The starting design is an antibody Fv modelled against an LppP/LprE family lipoprotein from Kocuria tytonis, with its long CDR-H3 lying along the target's strands.

Target: MARWGGTLPRPFSGGSTTDNAWDLDSADTSTYNKCAELSWITLTVKGATASSPHVVLLFHNNEYVGTTTIDSFGFEPTVVRVDTSTLDIIYHYMLTGDSNAQPSGLAHSTYTWDFRTDVLSEHGDLPPGQK

Starting design: VH: QVQLVQSGAEVKKPGASVKVSCKASGYTFTDLNIHWVRQAPGQGLEWMGTISPILGGTNYAQKFQGRVSMTRDTSTSTVYMELSSLRYEDTAVYYCARTPGYVRGGYGIQRRFVFDYWGQGTLVTVSS VL: QSVLTQPASVSGSPGQSITISCTGTSSDIGRYDVVSWYQQHPGKAPKLMIYEVSKRPSGVSSRFSGSKSGNTASLTISGLQAEDEADYYCFSKDDSYRRVFGGGTKLTVL

In silico complex, binder last:
């Protein structure tokens, strides 16, 4: 059964938080392309550190369609445009022995928008335990 | 409880503009898209466009390009639809409606072609 | 302008089943499983009855069901009741992401 409600995760896990505590004012919108079939904006919180919550918003043309993950995640991902409908995303995460400023774990996913079927497809991995 | 409450009826002359408001409550305003649909007297439903409140992006039906402007105010959880250069055939009830969200395969995706909650409607009458 | 064709009216007696059709093309109804259906009583806002062809939201009677075959979606109402008398609209998209309502069907319960 489909869940009715919002699509945007909250920055902090463990229960209800204030609505939409993401820092929209400081977001880098240069990654947004209203003419692309798939584009993105990465958000984090005000006063963020390396491991602070992040989310990647997805857009089809000028319309917000959702996020790349169910939950927020730590560390800023590396997002690369492959073409107008395809993004490569590298998520970073901590491995044993890492400093908080230098996460060495990598999870690589590719996100593709098929405008004919209105489907977002994903191939690849997420950080361990990430949904 | 989810509610969409619209501004009251308007009477306008041809050539004027009208701005209808739609205040959302009972959910996080920026999470979900809002659409506008109108219905002329005795006629069917006609989709006008959508706004994504998170960043204010809009998409309009081709018929209304150049005459419609949709905006939002996140501090009041309100969207606005402004229709300019009004004609007699713009006489209609104007509805706002919300898109529900869902989780699909581990991703939060809005259902883009479903309207689960509707405002009560705003009658706009264009007459001399 | 609607490109989705519905009959202008249908009628039935209490207890009967009726079907309302929504006919498009292979570029809309025939291709996508996104059809939704709305009930509208006079003077009221539309109410979602069916989404994604055949799914029923919580709180909608199981007397309402949806299906599609080829380029035609159908809303079926079983055990017809007086309260079902209303206008019914289908909604879908096409290959150009245009969002369109059907022309509407007035259901009369005799």

Numbering is sequential along each chain. Binder residues are marked heavy or light, and unmarked residues are the target's. Heavy G108 and Q110 pair backbone to backbone with T67 and V65. Heavy R112 forms salt bridges with E63 and D118, which also attract light R99 and light K93, respectively.

All structures and outcomes here are computed predictions, not measurements.

## Candidate 1

The swaps are heavy L to F at position 55, heavy F to N at 113 and light R to G at 31. The old residues touch F59, D118 and, faintly, R116, respectively. In predicted binding, this variant is superior to the start, and it becomes the current lead.

Heavy F55 reaches I41, L57 and F59, heavy N113 hydrogen-bonds to D118, and the light G31 backbone bonds to R116. A larger ring probably suits the hydrophobic patch, and an amide the carboxylate.

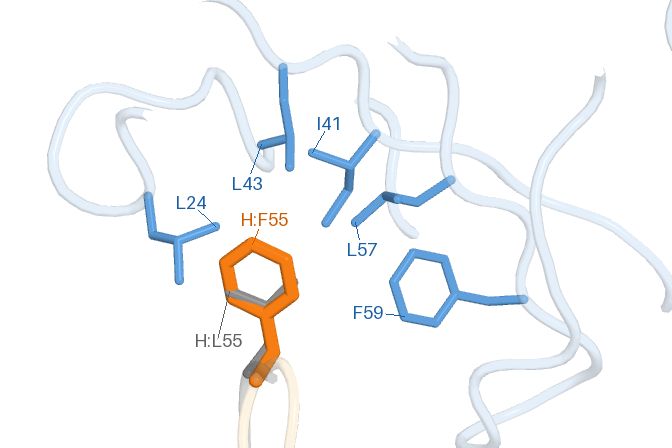
Heavy L to F at 55 near I41, L57 and F59, with the old side chain gray, the new orange and target residues blue. Throughout, dashed lines are the polar contacts of just the one model drawn; some don't hold up in repeat predictions, and the text doesn't count them.

## Candidate 2

Here we swap heavy G to E at 101, heavy R to A at 112 and light Y to F at 97. The glycine grazes W4, the arginine lies against H60, V65 and W113 besides its salt bridges, and the tyrosine hydrogen-bonds to E37. We'd expect weaker binding than the current lead's.

The pose shifts, and none of the replacements makes firm contact. Losing the arginine's bulk and the tyrosine's hydroxyl may both matter.

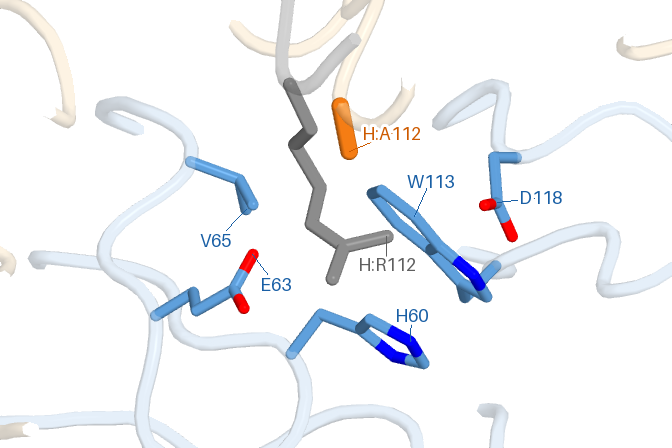
Heavy R to A at 112, beside E63, W113 and D118.

## Candidate 3

The heavy chain takes G to Y at 101, G to L at 108 and R to I at 112, sites that meet W4, T67 and the E63/D118 pair. Against the current lead, predicted binding is roughly a tie.

In a shifted pose, heavy I112 rests on H60, W113 and D118, suggesting that hydrophobic bulk can stand in for the salt bridges.

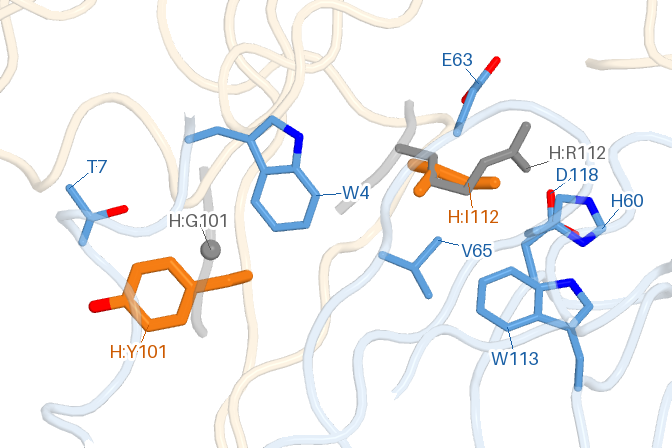
Heavy R to I at 112 and G to Y at 101, with W4, H60 and W113.

## Candidate 4

The heavy swaps are S to H at 52, Y to L at 107 and I to L at 109. The serine bonds to Y64's backbone, the tyrosine covers T68 and L120 through E122, and the isoleucine contacts V119 and L120. The binder is expected to bind much less tightly.

The pose moves, and hydrogen bonds to Y64 and L120 disappear. Histidine may crowd the strand, while leucine lacks tyrosine's hydroxyl.

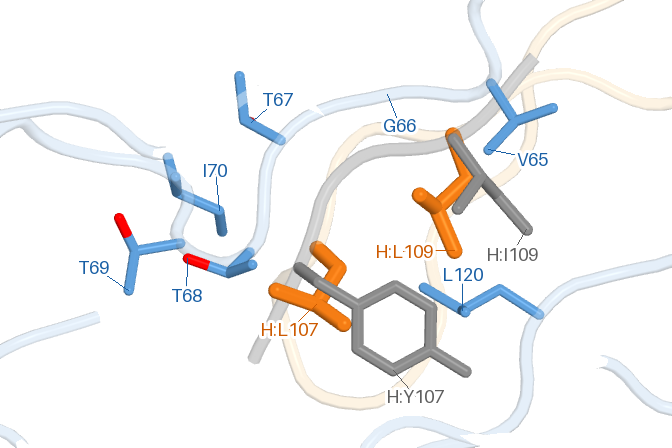
Heavy Y to L at 107 and I to L at 109, near T68 and L120.

## Candidate 5

We swap heavy T to A at 58, heavy Y to F at 117 and light Y to F at 97. The first bonds to N62 through its backbone, the second has no steady partner, and the third engages E37 and F115. Modelled association is disfavored relative to the current lead.

The N62 bond survives but the E37 bond goes, making light Y97's missing hydroxyl a plausible cause.

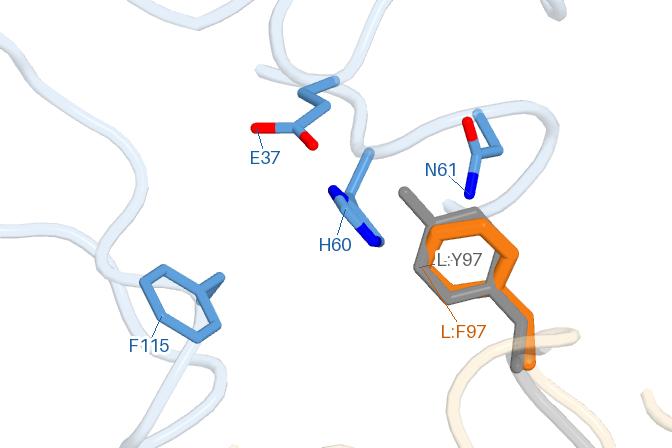
Light Y to F at 97, with E37, H60 and F115.

## Candidate 6

The heavy swaps D to K at 31, N to S at 59 and R to S at 111 replace residues touching G6 and L8, bonding to E63 and grazing W4, respectively. They presumably make binding inferior to the current lead's.

The pose shifts, leaving all three with glancing contacts. Serine at heavy 59 may be too short to bond with E63.

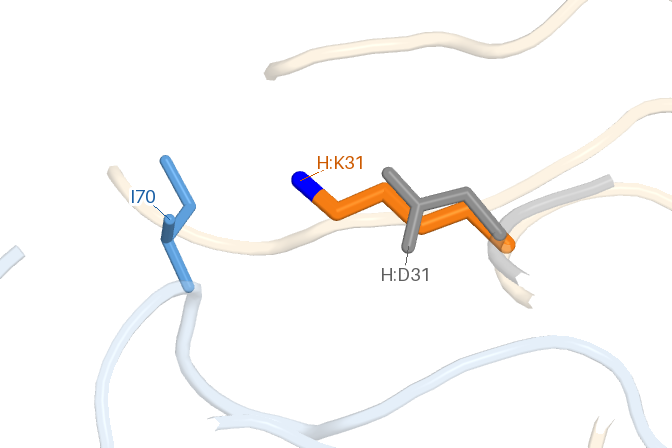
Heavy D to K at 31 near I70, with the old binder overlaid on the new pose.

## Candidate 7

Next come heavy S to N at 52, heavy P to E at 100 and light P to N at 57. The serine bonds to Y64, and only the heavy proline has a steady partner, W4. We'd expect far weaker binding.

Heavy N52 bonds to N62 instead, heavy E100 leaves W4, and heavy R98 sits near R3. Lost packing and charge repulsion may both contribute.

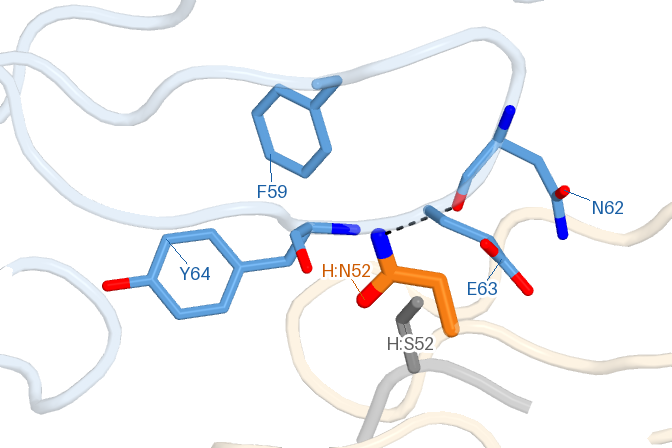
Heavy S to N at 52, beside N62 and Y64.

## Candidate 8

The heavy swaps are S to H at 52, Y to W at 102 and N to K at 113. The originals bond to Y64, brush W4 and bond to D118, respectively. Predicted binding gives a large advantage to the current lead.

No reliable pose emerges, so contacts cannot explain the result.

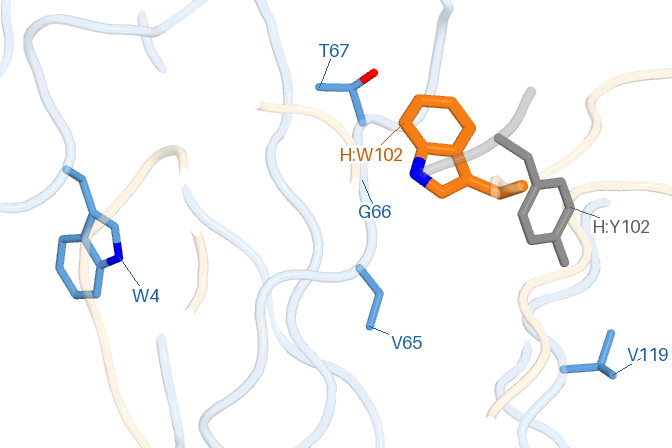
Heavy Y to W at 102, with W4 and V119.

## Candidate 9

We swap heavy N to L at 59, heavy G to R at 101 and light Y to L at 97, where the originals bond to E63, graze W4 and bond to E37. Computed association is strongly disfavored.

The pose shifts and both hydrogen bonds vanish, probably because leucine side chains offer carboxylates no donor.

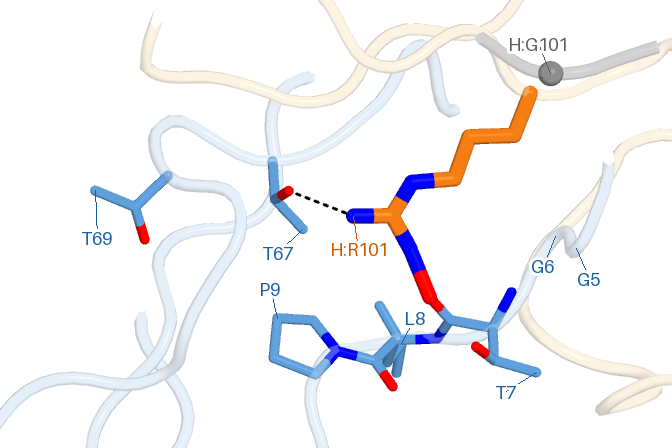
Heavy G to R at 101, near G5, T7 and T67.

## Candidate 10

The swaps are heavy Y to D at 102, heavy Y to R at 107 and light Y to W at 32. The first tyrosine brushes W4, the second covers T68 and L120 through E122, and the third contacts F115 and R116. Binding is presumably far inferior to the current lead's.

Heavy R107 gains a salt bridge with E122, but the pose moves and heavy G108 loses T67. The new charge pair apparently cannot offset the combined disruption.

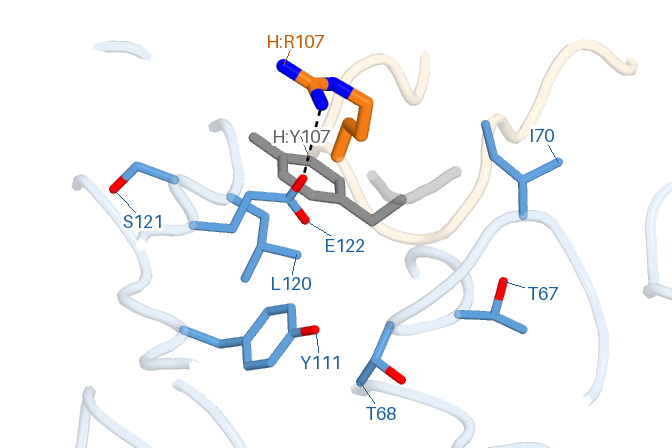
Heavy Y to R at 107, with T68, L120 and E122.

## Candidate 11

The heavy chain takes Y to E at 102, R to Y at 111 and R to I at 112. The first two only skim W4, while the third bridges E63 and D118. We'd expect stronger binding, and this candidate becomes the current lead.

Heavy Y111 settles on V119 and heavy I112 on W113 and D118, while heavy E102 stays peripheral. Added hydrophobic contact plausibly helps, though no swap is tested alone.

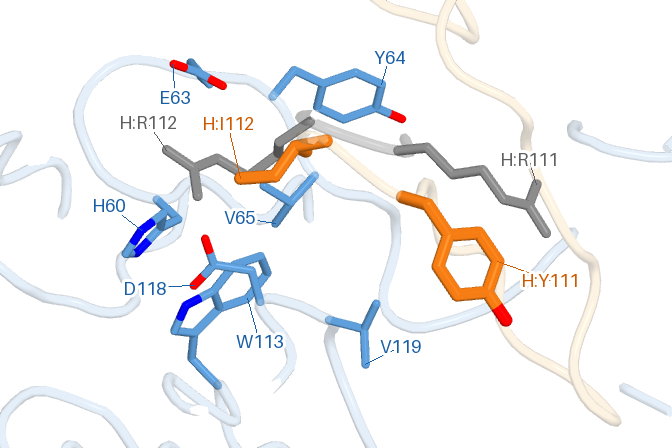
Heavy R to I at 112 and R to Y at 111, near W113, D118 and V119.

## Candidate 12

The heavy swaps are T to E at 30, N to Y at 33 and Y to F at 107. The threonine grazes Y64, the asparagine bonds to its backbone, and the tyrosine now bonds to E122's backbone. The current lead holds a large predicted binding advantage.

Heavy F107 keeps its packing without the hydrogen bond. Heavy Y33 bonds to Y64, but heavy S52 no longer does, perhaps through crowding.

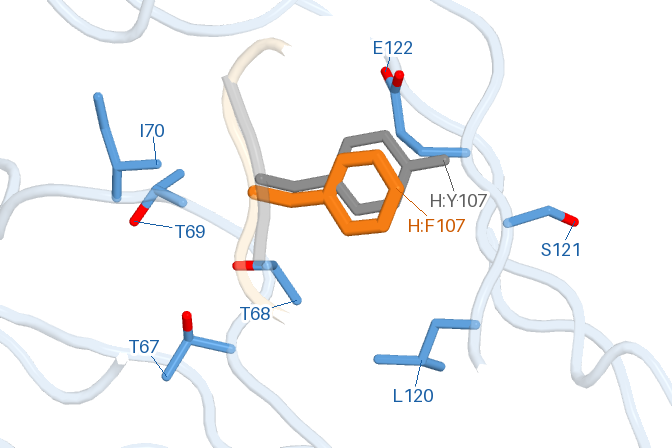
Heavy Y to F at 107, beside T68, L120 and E122.

## Candidate 13

We make heavy swaps L to Q at 32, Y to K at 107 and Y to F at 111. The leucine lacks steady contact, while the tyrosines cover the E122 patch and V119. The binder is expected to bind about as tightly.

Heavy K107 forms a salt bridge with E122, and heavy F111 lies along Y64 through G66, possibly compensating for the lost ring.

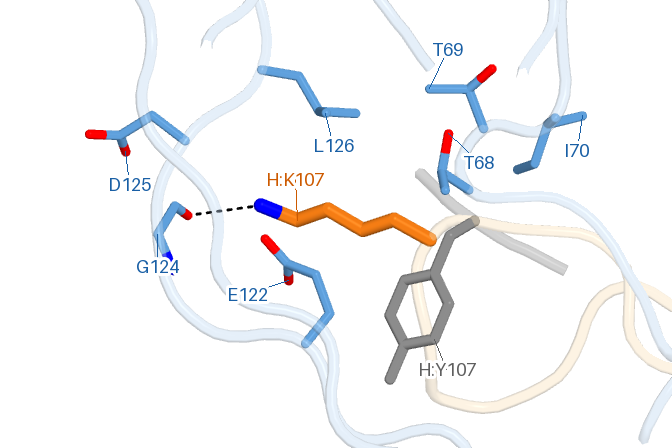
Heavy Y to K at 107, with T68 and E122.

## Candidate 14

The swaps are heavy D to I at 31, light G to D at 31 and light E to T at 52. The originals pair with R10, bond to R116 and skim T117 and V119, respectively. Modelled association is disfavored.

The pose shifts, and losing both links to target arginines is a likely cost.

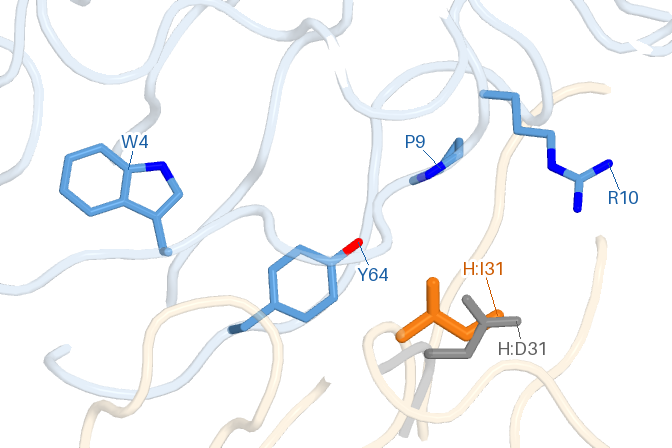
Heavy D to I at 31, near R10 and Y64.

## Candidate 15

The heavy chain takes T to K at 30, G to D at 101 and V to I at 103. Only the valine has a firm partner, I70. These swaps presumably make binding inferior to the current lead's.

In the shifted pose, heavy I103 leaves I70 and heavy D31 loses R10, perhaps because the loop accommodates extra bulk poorly.

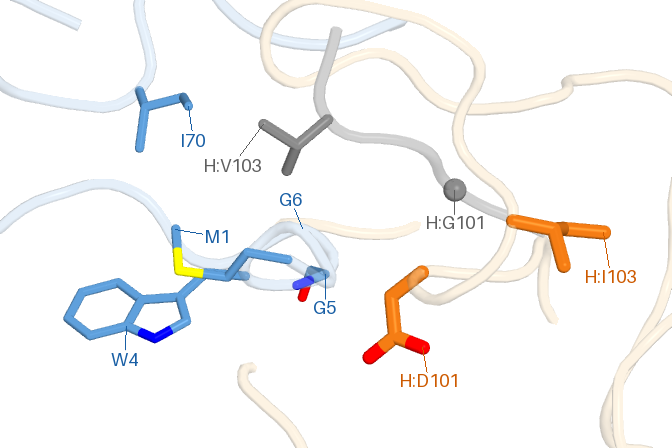
Heavy G to D at 101 and V to I at 103, with W4 and I70.

## Candidate 16

We swap heavy S to A at 52, heavy G to N at 108 and light D to Y at 33, which bond to Y64, T67 and R116, respectively. We'd expect binding on par with the current lead's.

Heavy N108 keeps the backbone pairing and adds bonds to T7, T67 and T69. These may balance the lost Y64 bond and the lost salt bridges with R10 and R116.

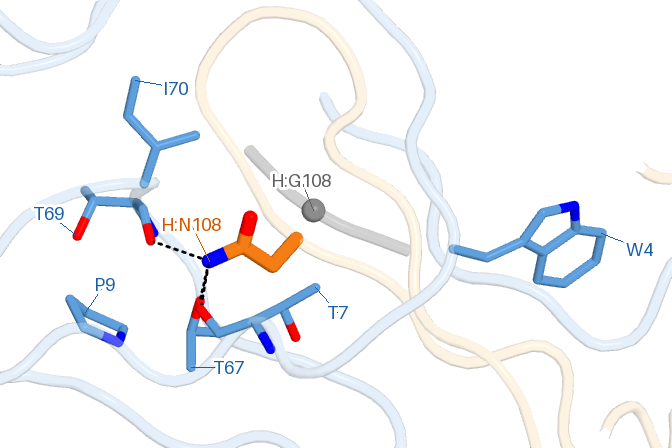
Heavy G to N at 108, among T7, T67 and T69.

## Candidate 17

The swaps are heavy D to S at 31, heavy G to Q at 106 and light Y to P at 32. The originals engage R10, I70's backbone and the F115/R116 pair. Predicted binding is about tied with the current lead's.

Heavy S31 finds L8 and light P32 finds T117, which may offset the contacts given up.

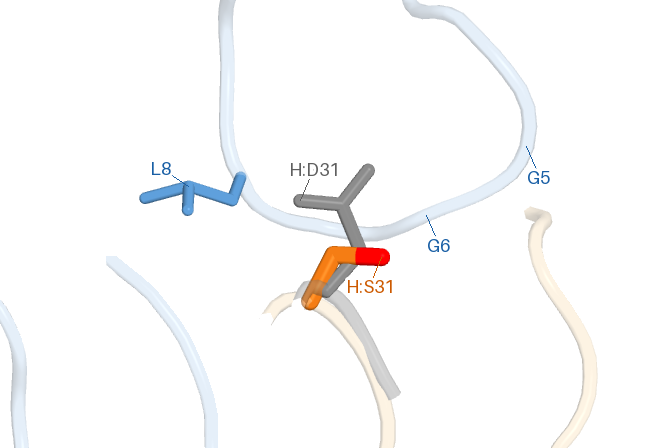
Heavy D to S at 31 near G6 and L8, with the old binder overlaid on the new pose.

## What the target wants

Candidate 11, which also carries the swaps of candidate 1, is the overall best. Its interface is confidently modelled, and it is predicted to bind far better than the start.

Final design: VH: QVQLVQSGAEVKKPGASVKVSCKASGYTFTDLNIHWVRQAPGQGLEWMGTISPIFGGTNYAQKFQGRVSMTRDTSTSTVYMELSSLRYEDTAVYYCARTPGEVRGGYGIQYINVFDYWGQGTLVTVSS VL: QSVLTQPASVSGSPGQSITISCTGTSSDIGGYDVVSWYQQHPGKAPKLMIYEVSKRPSGVSSRFSGSKSGNTASLTISGLQAEDEADYYCFSKDDSYRRVFGGGTKLTVL

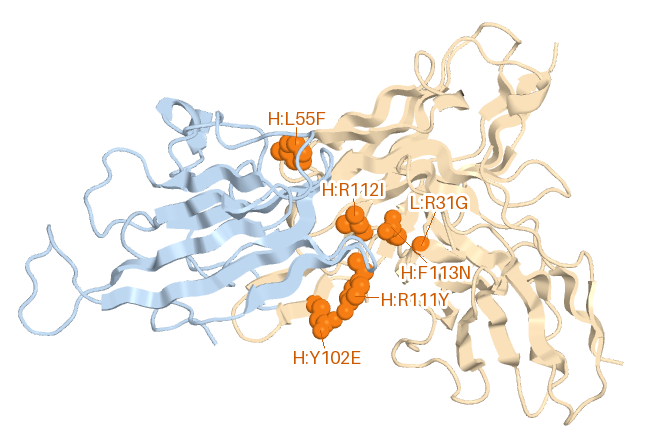
The final complex, with the target pale blue, the binder pale orange and changed side chains as orange spheres.

The predictions favor a CDR-H3 whose backbone pairs with V65 and T67, supported by an aromatic at heavy 111, hydrophobic bulk at heavy 112 against W113, and an amide at heavy 113 facing D118. Tyrosine at heavy 107 supplies both packing and a hydrogen bond, although lysine is tolerated in one combination.

Around this loop, they favor a small side chain at heavy 52, asparagines at heavy 33 and 59 for Y64 and E63, and tyrosine at light 97. Light K93 and R99, never varied, supply positive partners for D118 and E63.

They disfavor combinations that enlarge heavy 52, shrink heavy 112 to alanine, put charge at heavy 101 or remove light Y97's hydroxyl. Because the swaps come in groups, each preference remains an inference.